Antibody Fv variants against a VRR-NUC domain-containing protein

The target was a VRR-NUC domain-containing protein from unclassified Spirochaetota.

Target sequence: MTPEGKVKKRVKDLLSEYGADMYSHWPVINGMGAPSLDMIGCFKGRFIAVETKAGTKTFTERQKITAERIMSAGGKVILVNDVSGFDDLKEWLESVNSQGNEKHSPPSKESK

Starting Fv, numbered sequentially along each chain: VH: QVQLLESGAVLARPGTSVKISCKASGFTLSSYSMHWVKQRPGQGLEWIGGNIRIFDKIMYDPKFQGRVTITADTSTSTVFMELSSLRSEDTAVYYCARERNSSLYYWGQGTLVTVSS VL: DIQMTQSPSSLSASVGDRVTITCKASQDIYGELSWYQQKPEKAPKSLIYYAKSLADGVPSRFSGSGSGTDYTLTISSLQPEDFATYYCLQNNAYPLTFGGGTKVEIK

Co-folded model of the target and the binder:
């Protein structure tokens, strides 16, 4: 498992604790796809994007642009590496989870 | 554990510059967003700007753009804020703060800057 | 810029009272709101993050609620040490913006 793959596993394990309330999509990027972060998802009606990096690495310049666009649209963006970000993600999930689920949409068979 | 220790009080004349420091301990400085907040005597809190981790970028409130320079020295784990062309309304306490959970969670003790003729 | 309107600007209450302070954002901030307590000549202290999560060491009489544009800090039973000024802060968009503050006086 690559160093970044270990960070991804840690995030995936955390997200899995929330079951069906946490819809997550991990796009496979083959060099021709649209700009994306490692994970995009919906948690109890809240859009979230998570980028994972090994060590102390942060966003590439392209990822900064993507992150800014997501935030401008009202989405939450969290970068997780080996040094920081995991606790922020954990606390954000706990915070949203405790707000109740008044606007939960039914699960879709497919996300577009 | 997390501690932010700011430099001592400053008495300055109008038109000069001041540079204050914030020494961080208990965490790796470059891994967290660091912010500066102004508070005039008897007044509320104002965000000046910060070094934003996810963008690796210094951002400023437009009100301070052009007179404030925020820098960091990771080798000494210290953040700096320099304010130039000082005016009487710059008399204030200046706080540094470290972000956690989208909040200014850890605070320095504040640095009083007094601008008088 | 997102404007944060905090009310009231001041209030007086007795020990044991329930105190409610509100912040209204000029646009949706998606729960990216924090609350701070500041005593005279001291640095602010974090109370609440993500609208309703208690910071470490904060007594359970403090609670936060709200969503969208409307957020509330509640002190369920006011204590003498709660005499302070309270601020909200949004961190949804830059620049970060504070509410104007609420001075809570005991009596």
């Amino acid at each position: 498992m690559t160093p970044e793959g270990k960070v991804k596993k840690r995030v995936k394990d955390l997200l899995s604790e929330y079951g069906a309330d946490m819809y997550s999509h991990w796009p496979v990027i083959n060099g021709m796809g649209a700009p994306s972060l490692d994970m995009i998802g919906c948690f109890k009606g809240r859009f979230i994007a998570v980028e994972t990096k090994a060590g102390t690495k942060t966003f590439t310049e392209r990822q900064k642009i993507t992150a800014e666009r997501i935030m401008s649209a009202g989405g939450k963006v969290i970068l997780v590496n080996d040094v920081s970000g995991f606790d922020d993600l954990k606390e954000w999930l706990e915070s949203v989870n405790s707000q109740g689920n008044e606007k939960h949409s039914p699960p879709s068979k497919e996300s577009k | 554990q997390v501690q932010l220790l700011e430099s001592g009080a400053v008495l300055a004349r109008p038109g000069t510059s001041v540079k204050i420091s914030c020494k961080a301990s208990g965490f790796t400085l470059s891994s967290y967003s660091m912010h500066w907040v102004k508070q005039r005597p008897g007044q509320g809190l104002e965000w000046i700007g910060g070094n934003i981790r996810i963008f690796d970028k210094i951002m400023y409130d437009p009100k301070f753009q052009g007179r404030v320079t925020i820098t960091a020295d990771t080798s000494t784990s210290t953040v700096f804020m320099e304010l130039s062309s000082l005016r009487s309304e710059d008399t204030a306490v200046y706080y540094c703060a470290r972000e956690r959970n989208s909040s200014l969670y850890y605070w320095g003790q504040g640095t009083l800057v007094t601008v008088s003729s | 810029d997102i404007q944060m309107t905090q009310s009231p600007s001041s209030l007086s209450a007795s020990v044991g009272d329930r105190v409610t302070i509100t912040c209204k954002a000029s646009q949706d901030i998606y729960g990216e709101l924090s609350w701070y307590q500041q005593k005279p000549e001291k640095a602010p202290k974090s109370l609440i993050y993500y609208a309703k999560s208690l910071a470490d060491g904060v007594p359970s009489r403090f609670s936060g609620s709200g969503s969208g544009t409307d957020y509330t800090l509640t002190i369920s039973s006011l204590q003498p040490e709660d005499f302070a000024t309270y601020y909200c802060l949004q961190n949804n968009a830059y620049p970060l913006t504070f509410g104007g503050g609420t001075k809570v006086e005991i009596k």

Every structure and effect reported here came from computational prediction, and none was measured.

The VH S31→A variant was predicted to bind more strongly than the starting design. This CDR-H1 position kept its backbone hydrogen bond to target S84, and the alanine added contact with target V83, while VH R53 came to rest against S84. A methyl group may have suited the nonpolar valine in this setting. The swap was kept.

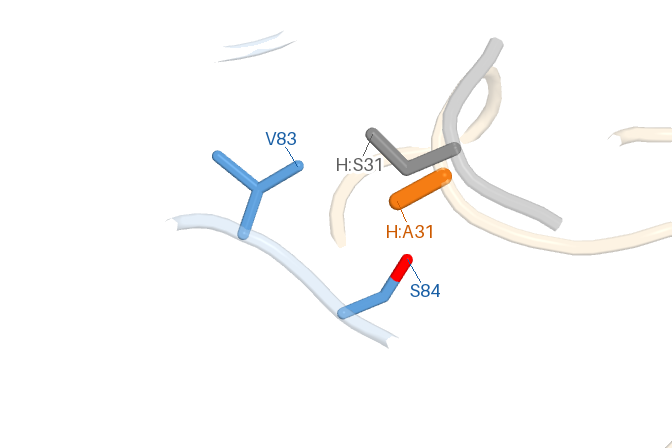
VH S31→A beside target V83 and S84, with the old side chain gray, the new one orange and target residues blue. Only one of the repeated predictions is pictured each time, with dashes for its possible hydrogen bonds; some don't hold up in repeat predictions, and the text doesn't count them.

The binder with VL K52→N was a weaker predicted hit than the best design so far. In CDR-L2, lysine had lain against target Q99. Asparagine held that contact and added a hydrogen bond to target S95, so the contacts did not explain the decline. The swap was set aside.

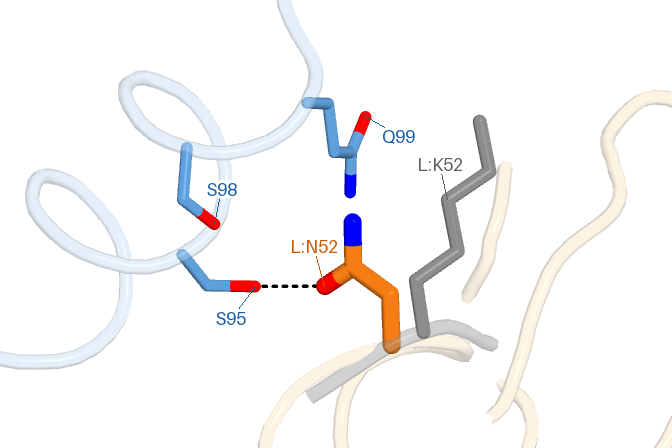
VL K52→N with target S95, S98 and Q99.

Modeled next was VH R53→Y/VL G31→K, which appeared to impair binding severely. VH R53, in CDR-H2, had hydrogen-bonded to target L79 and S84 and leaned on both, whereas tyrosine met only target T58. The new CDR-L1 lysine reached target Q99 and E102 but put a positive charge near target R46. Either the lost bonds or repulsion could have been responsible, and both swaps were dropped.

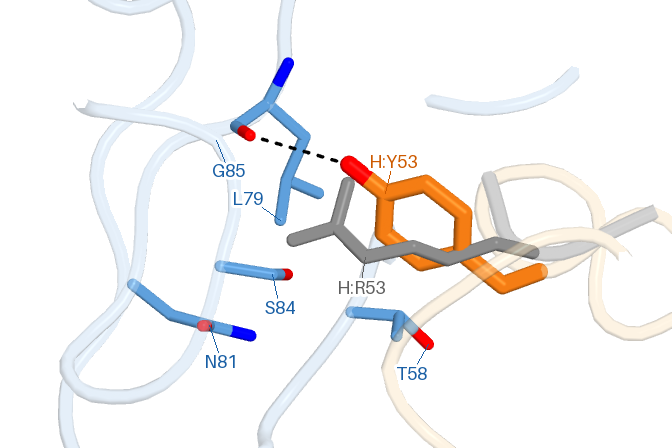
VH R53→Y with target T58, L79, N81, S84 and G85.

VH R100→H/VH N101→R, compared with the best design so far, was predicted to reduce affinity sharply. Both original CDR-H3 residues had engaged target E91, the arginine through a salt bridge and the asparagine through a hydrogen bond. The variant could not be placed reliably on the target, leaving no new contacts to interpret, and it was discarded.

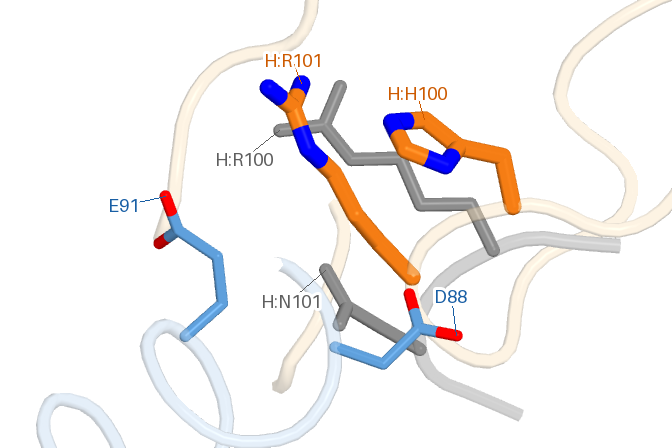
VH R100→H/VH N101→R with target D88 and E91.

Swapped into the best design so far, VL E32→D greatly impaired modeled binding. Aspartate at this CDR-L1 position formed the same salt bridges as glutamate, to target R46 and K76. However, VL Y50 lost its hydrogen bond to K76, and VH R53 lost some contact with target S84. The shorter acid may have maintained its pairing by shifting the surrounding interface. Glutamate stayed.

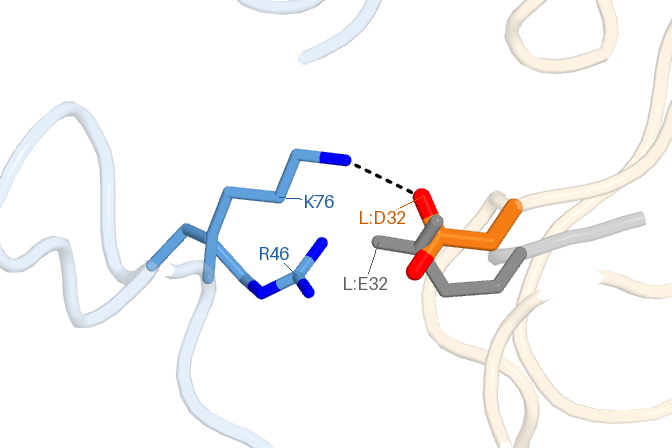
VL E32→D with target R46 and K76.

The VH R53→I/VH I54→F variant was expected to bind far less strongly. Isoleucine could not supply the arginine's side-chain hydrogen bonds around target L79 and S84, and phenylalanine added bulk where VH I54 had fitted against target F59. With no dependable complex, the two effects could not be separated. Neither swap was kept.

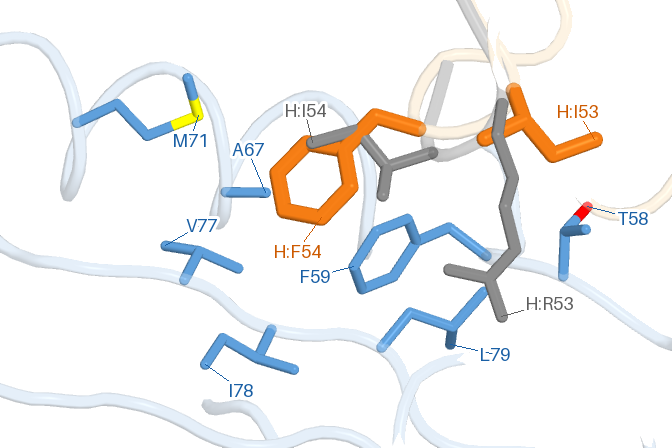
VH R53→I/VH I54→F with target T58, F59, A67, M71, V77, I78 and L79.

The binder with VL Y30→A/VL Y50→W was a much weaker predicted hit. Alanine in CDR-L1 still touched target G74 but lost the tyrosine's packing and backbone hydrogen bond with target R46. Tryptophan in CDR-L2 covered target K76, E91, W92 and S95, without the tyrosine's hydrogen bond to K76. A larger ring apparently did not offset these losses, and the pair was dropped.

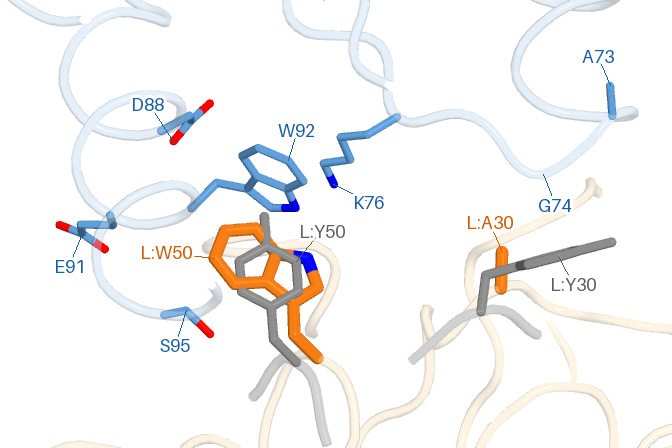
VL Y30→A/VL Y50→W with target A73, G74, K76, D88, E91, W92 and S95.

The next variant carried VH F55→L/VL G31→D, which appeared to weaken modeled binding greatly. Leucine in CDR-H2 stayed against the target helix at E68 and M71 but gave up the phenylalanine's packing and backbone hydrogen bond with K64. The aspartate formed a salt bridge with target R46, while neighboring VL Y30 lost its backbone bond to that residue. The new charge pairing may have displaced an existing contact. Neither swap was retained.

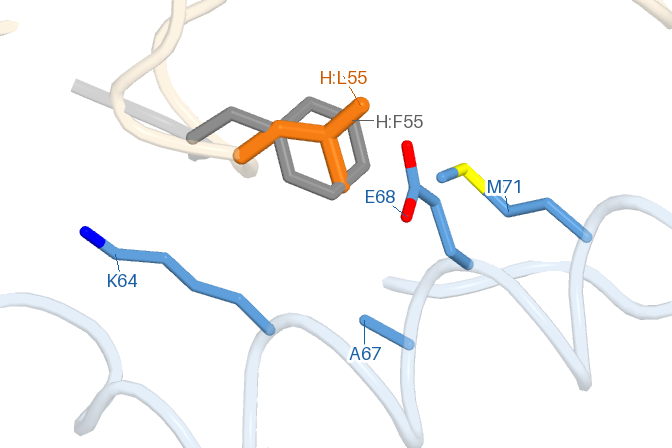
VH F55→L with target K64, A67, E68 and M71.

VL K52→N/VL S53→R, compared with the best design so far, was predicted to enhance affinity. VL N52 exchanged the lysine's contact with target Q99 for hydrogen bonds to target S95 and S98. VL R53 replaced a serine hydrogen bond to S95 with a salt bridge to target E91, and lay along E94 and S95. Elsewhere, VL Y49 engaged E91, while VH R53 lost several contacts. Since the asparagine alone had fared worse, the gain probably depended on the arginine, whose length and charge suited this acidic helix. Both swaps were carried forward.

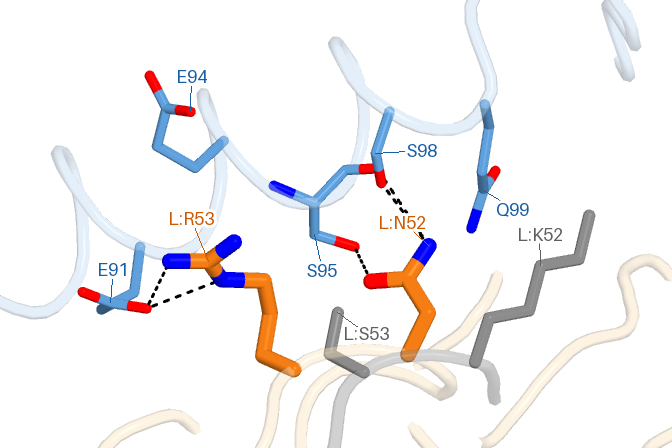
VL K52→N/VL S53→R with target E91, E94, S95, S98 and Q99.

Introduced into that design, VH N101→H/VL Y49→F boosted modeled binding. Histidine kept the asparagine's backbone bond to target D88 and its contact with E91, adding a second bond to D88 and packing against target D87. Phenylalanine at the VL framework position still rested on E91, though without a hydroxyl to bond to it. VL Y50 moved its hydrogen bond from target K76 to the D88 backbone. Fuller coverage of the acidic patch may have helped, but neither swap was tested alone. Both were kept.

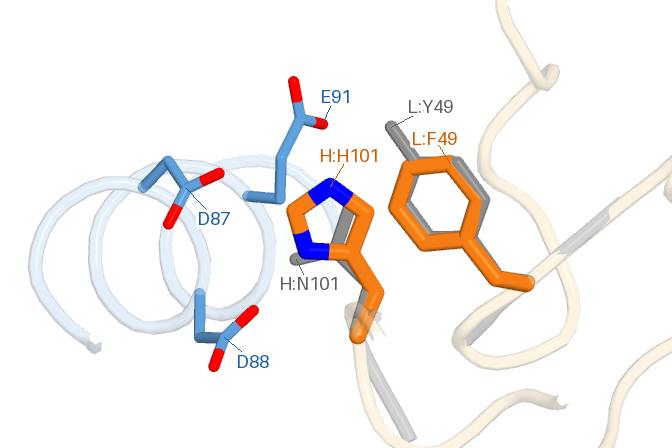
VH N101→H/VL Y49→F with target D87, D88 and E91.

The VL Y50→P/VL R53→K variant was predicted to bind much less strongly. The tyrosine had spanned target K76, E91, W92 and S95, and the arginine had paired with E91. Lysine conserved the charge, but proline removed the aromatic ring and may have distorted CDR-L2. No trustworthy arrangement emerged to confirm this, and the pair was discarded.

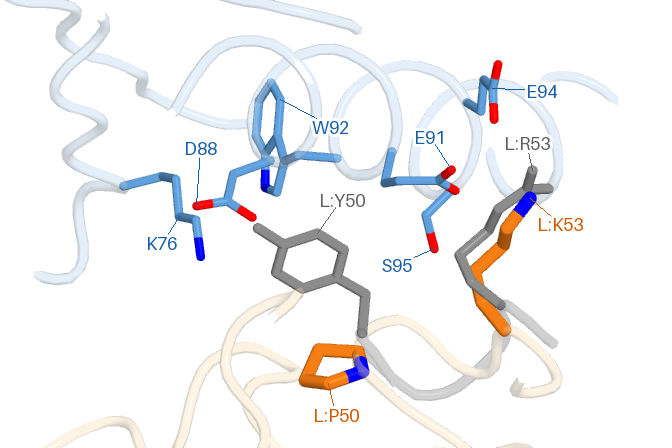
VL Y50→P/VL R53→K with target K76, D88, E91, W92, E94 and S95.

The binder with VL N52→I/VL R53→F was a far weaker predicted hit. Nonpolar side chains replaced those that had hydrogen-bonded to target S95 and S98 and formed the salt bridge to E91. They were probably a poor match for this polar helix face, although the model settled on no clear binding mode. The polar pair stayed.

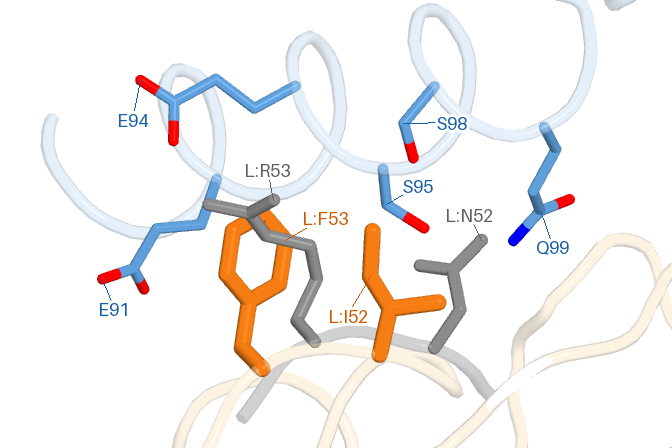
VL N52→I/VL R53→F with target E91, E94, S95, S98 and Q99.

Modeled in this case was VH A31→S, which appeared to leave binding about the same. Alanine had made a backbone hydrogen bond to target S84, whereas serine only grazed target T56, V83 and S84. The earlier advantage of alanine therefore seemed to depend on the rest of the design. Alanine remained in place.

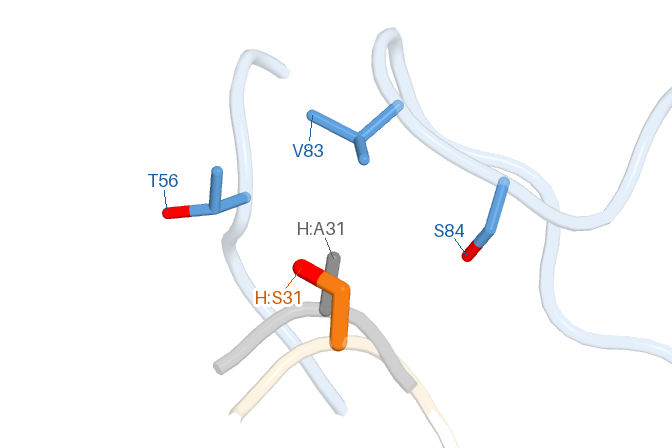
VH A31→S with target T56, V83 and S84.

VH D56→Y/VL Y50→R, compared with the best design so far, was predicted to reduce affinity substantially. The CDR-H2 aspartate had only brushed target K64, while VL Y50 had made extensive contacts. Losing its ring and placing a positive charge near target K76 was a plausible cause, but the complex was too uncertain to tell. Both swaps were dropped.

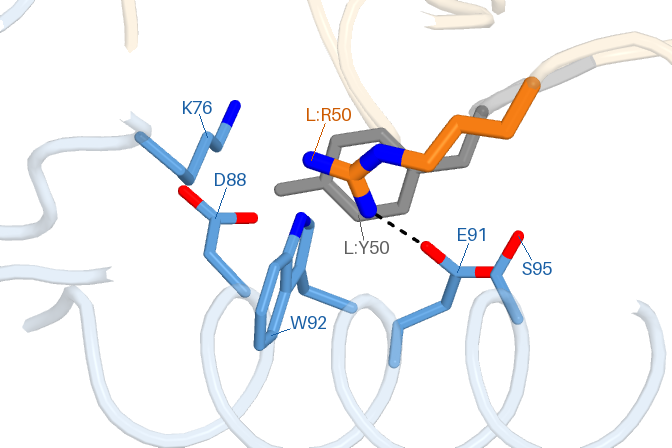
VL Y50→R with target K76, D88, E91, W92 and S95.

Swapped into the best design so far, VH H101→K severely impaired modeled binding. Lysine gained a salt bridge to target E91 but lost the histidine's packing on D87 and its hydrogen bonds to D88. VL Y50 also lost its bond to the D88 backbone. Fit around D87 and D88 seemed to matter more here than positive charge, and histidine stayed.

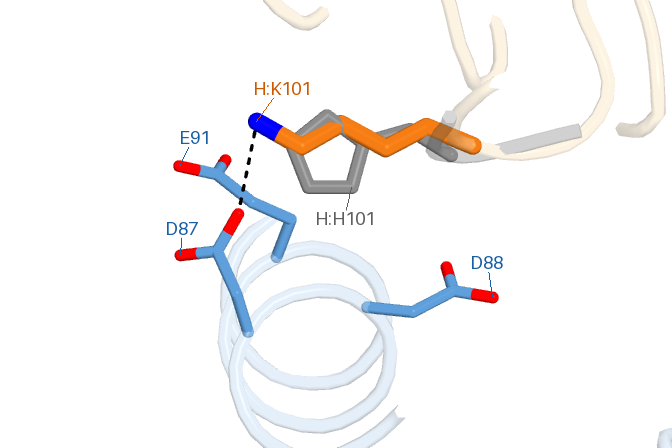
VH H101→K with target D87, D88 and E91.

The VH I54→V/VL Y50→L variant was predicted to bind less strongly. Valine preserved the isoleucine's contact with target F59. Leucine still met target E91, W92 and S95 but lost the tyrosine's contact with K76 and its bond to the D88 backbone. That pointed toward the leucine, though the valine may have contributed. The pair was not kept.

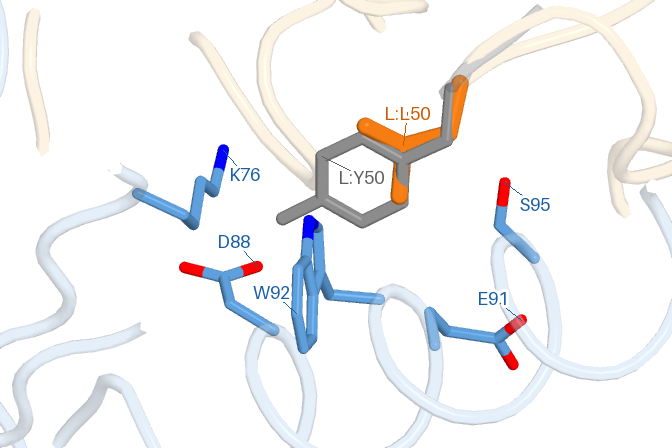
VL Y50→L with target K76, D88, E91, W92 and S95.

The best design overall combined VH S31→A/VH N101→H/VL Y49→F/VL K52→N/VL S53→R. It was predicted to bind far better than the starting design, with a confidently modeled interface.

Final sequence: VH: QVQLLESGAVLARPGTSVKISCKASGFTLSAYSMHWVKQRPGQGLEWIGGNIRIFDKIMYDPKFQGRVTITADTSTSTVFMELSSLRSEDTAVYYCARERHSSLYYWGQGTLVTVSS VL: DIQMTQSPSSLSASVGDRVTITCKASQDIYGELSWYQQKPEKAPKSLIFYANRLADGVPSRFSGSGSGTDYTLTISSLQPEDFATYYCLQNNAYPLTFGGGTKVEIK

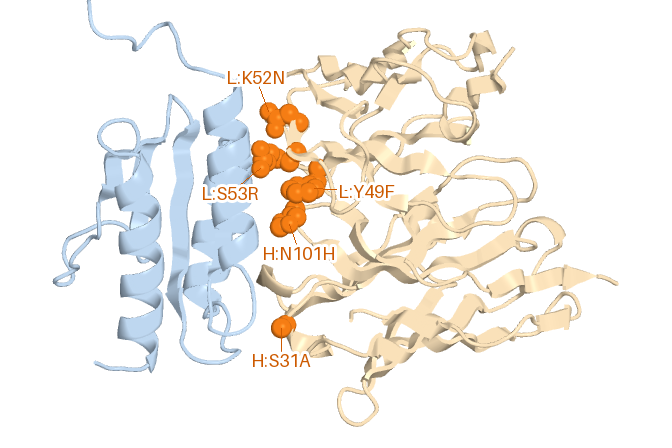
The whole final complex, with the target pale blue, the binder pale orange and side chains that differ from the start as orange spheres.

The predictions favored polar and aromatic coverage of the target helix running from D87 to S98. VH H101 fitted against D87 and D88, VH R100 paired with D87, and VL R53 and VL F49 met E91. VL N52 bonded to S95 and S98 but was favored only alongside VL R53. Tyrosine was preferred at VL 50, where it linked this helix to target K76, although every replacement came with a second swap.

The target's basic patch at R46 and K76 favored the full reach of glutamate at VL 32, with VL Y30 nearby. On the VH side, the preferred design kept hydrophobic I54 and F55 against target F59 and the K64 helix, arginine at position 53, and a small residue at position 31, where serine ultimately did about as well as alanine.

The predictions argued against shortening VL E32, putting lysine at VH 101, or making VL 52 and 53 both nonpolar. Variants with either charge at VL 31, or without VH R53, also fared poorly, though each carried another swap. New salt bridges were no guarantee of better predicted binding when existing hydrogen bonds and packing were lost.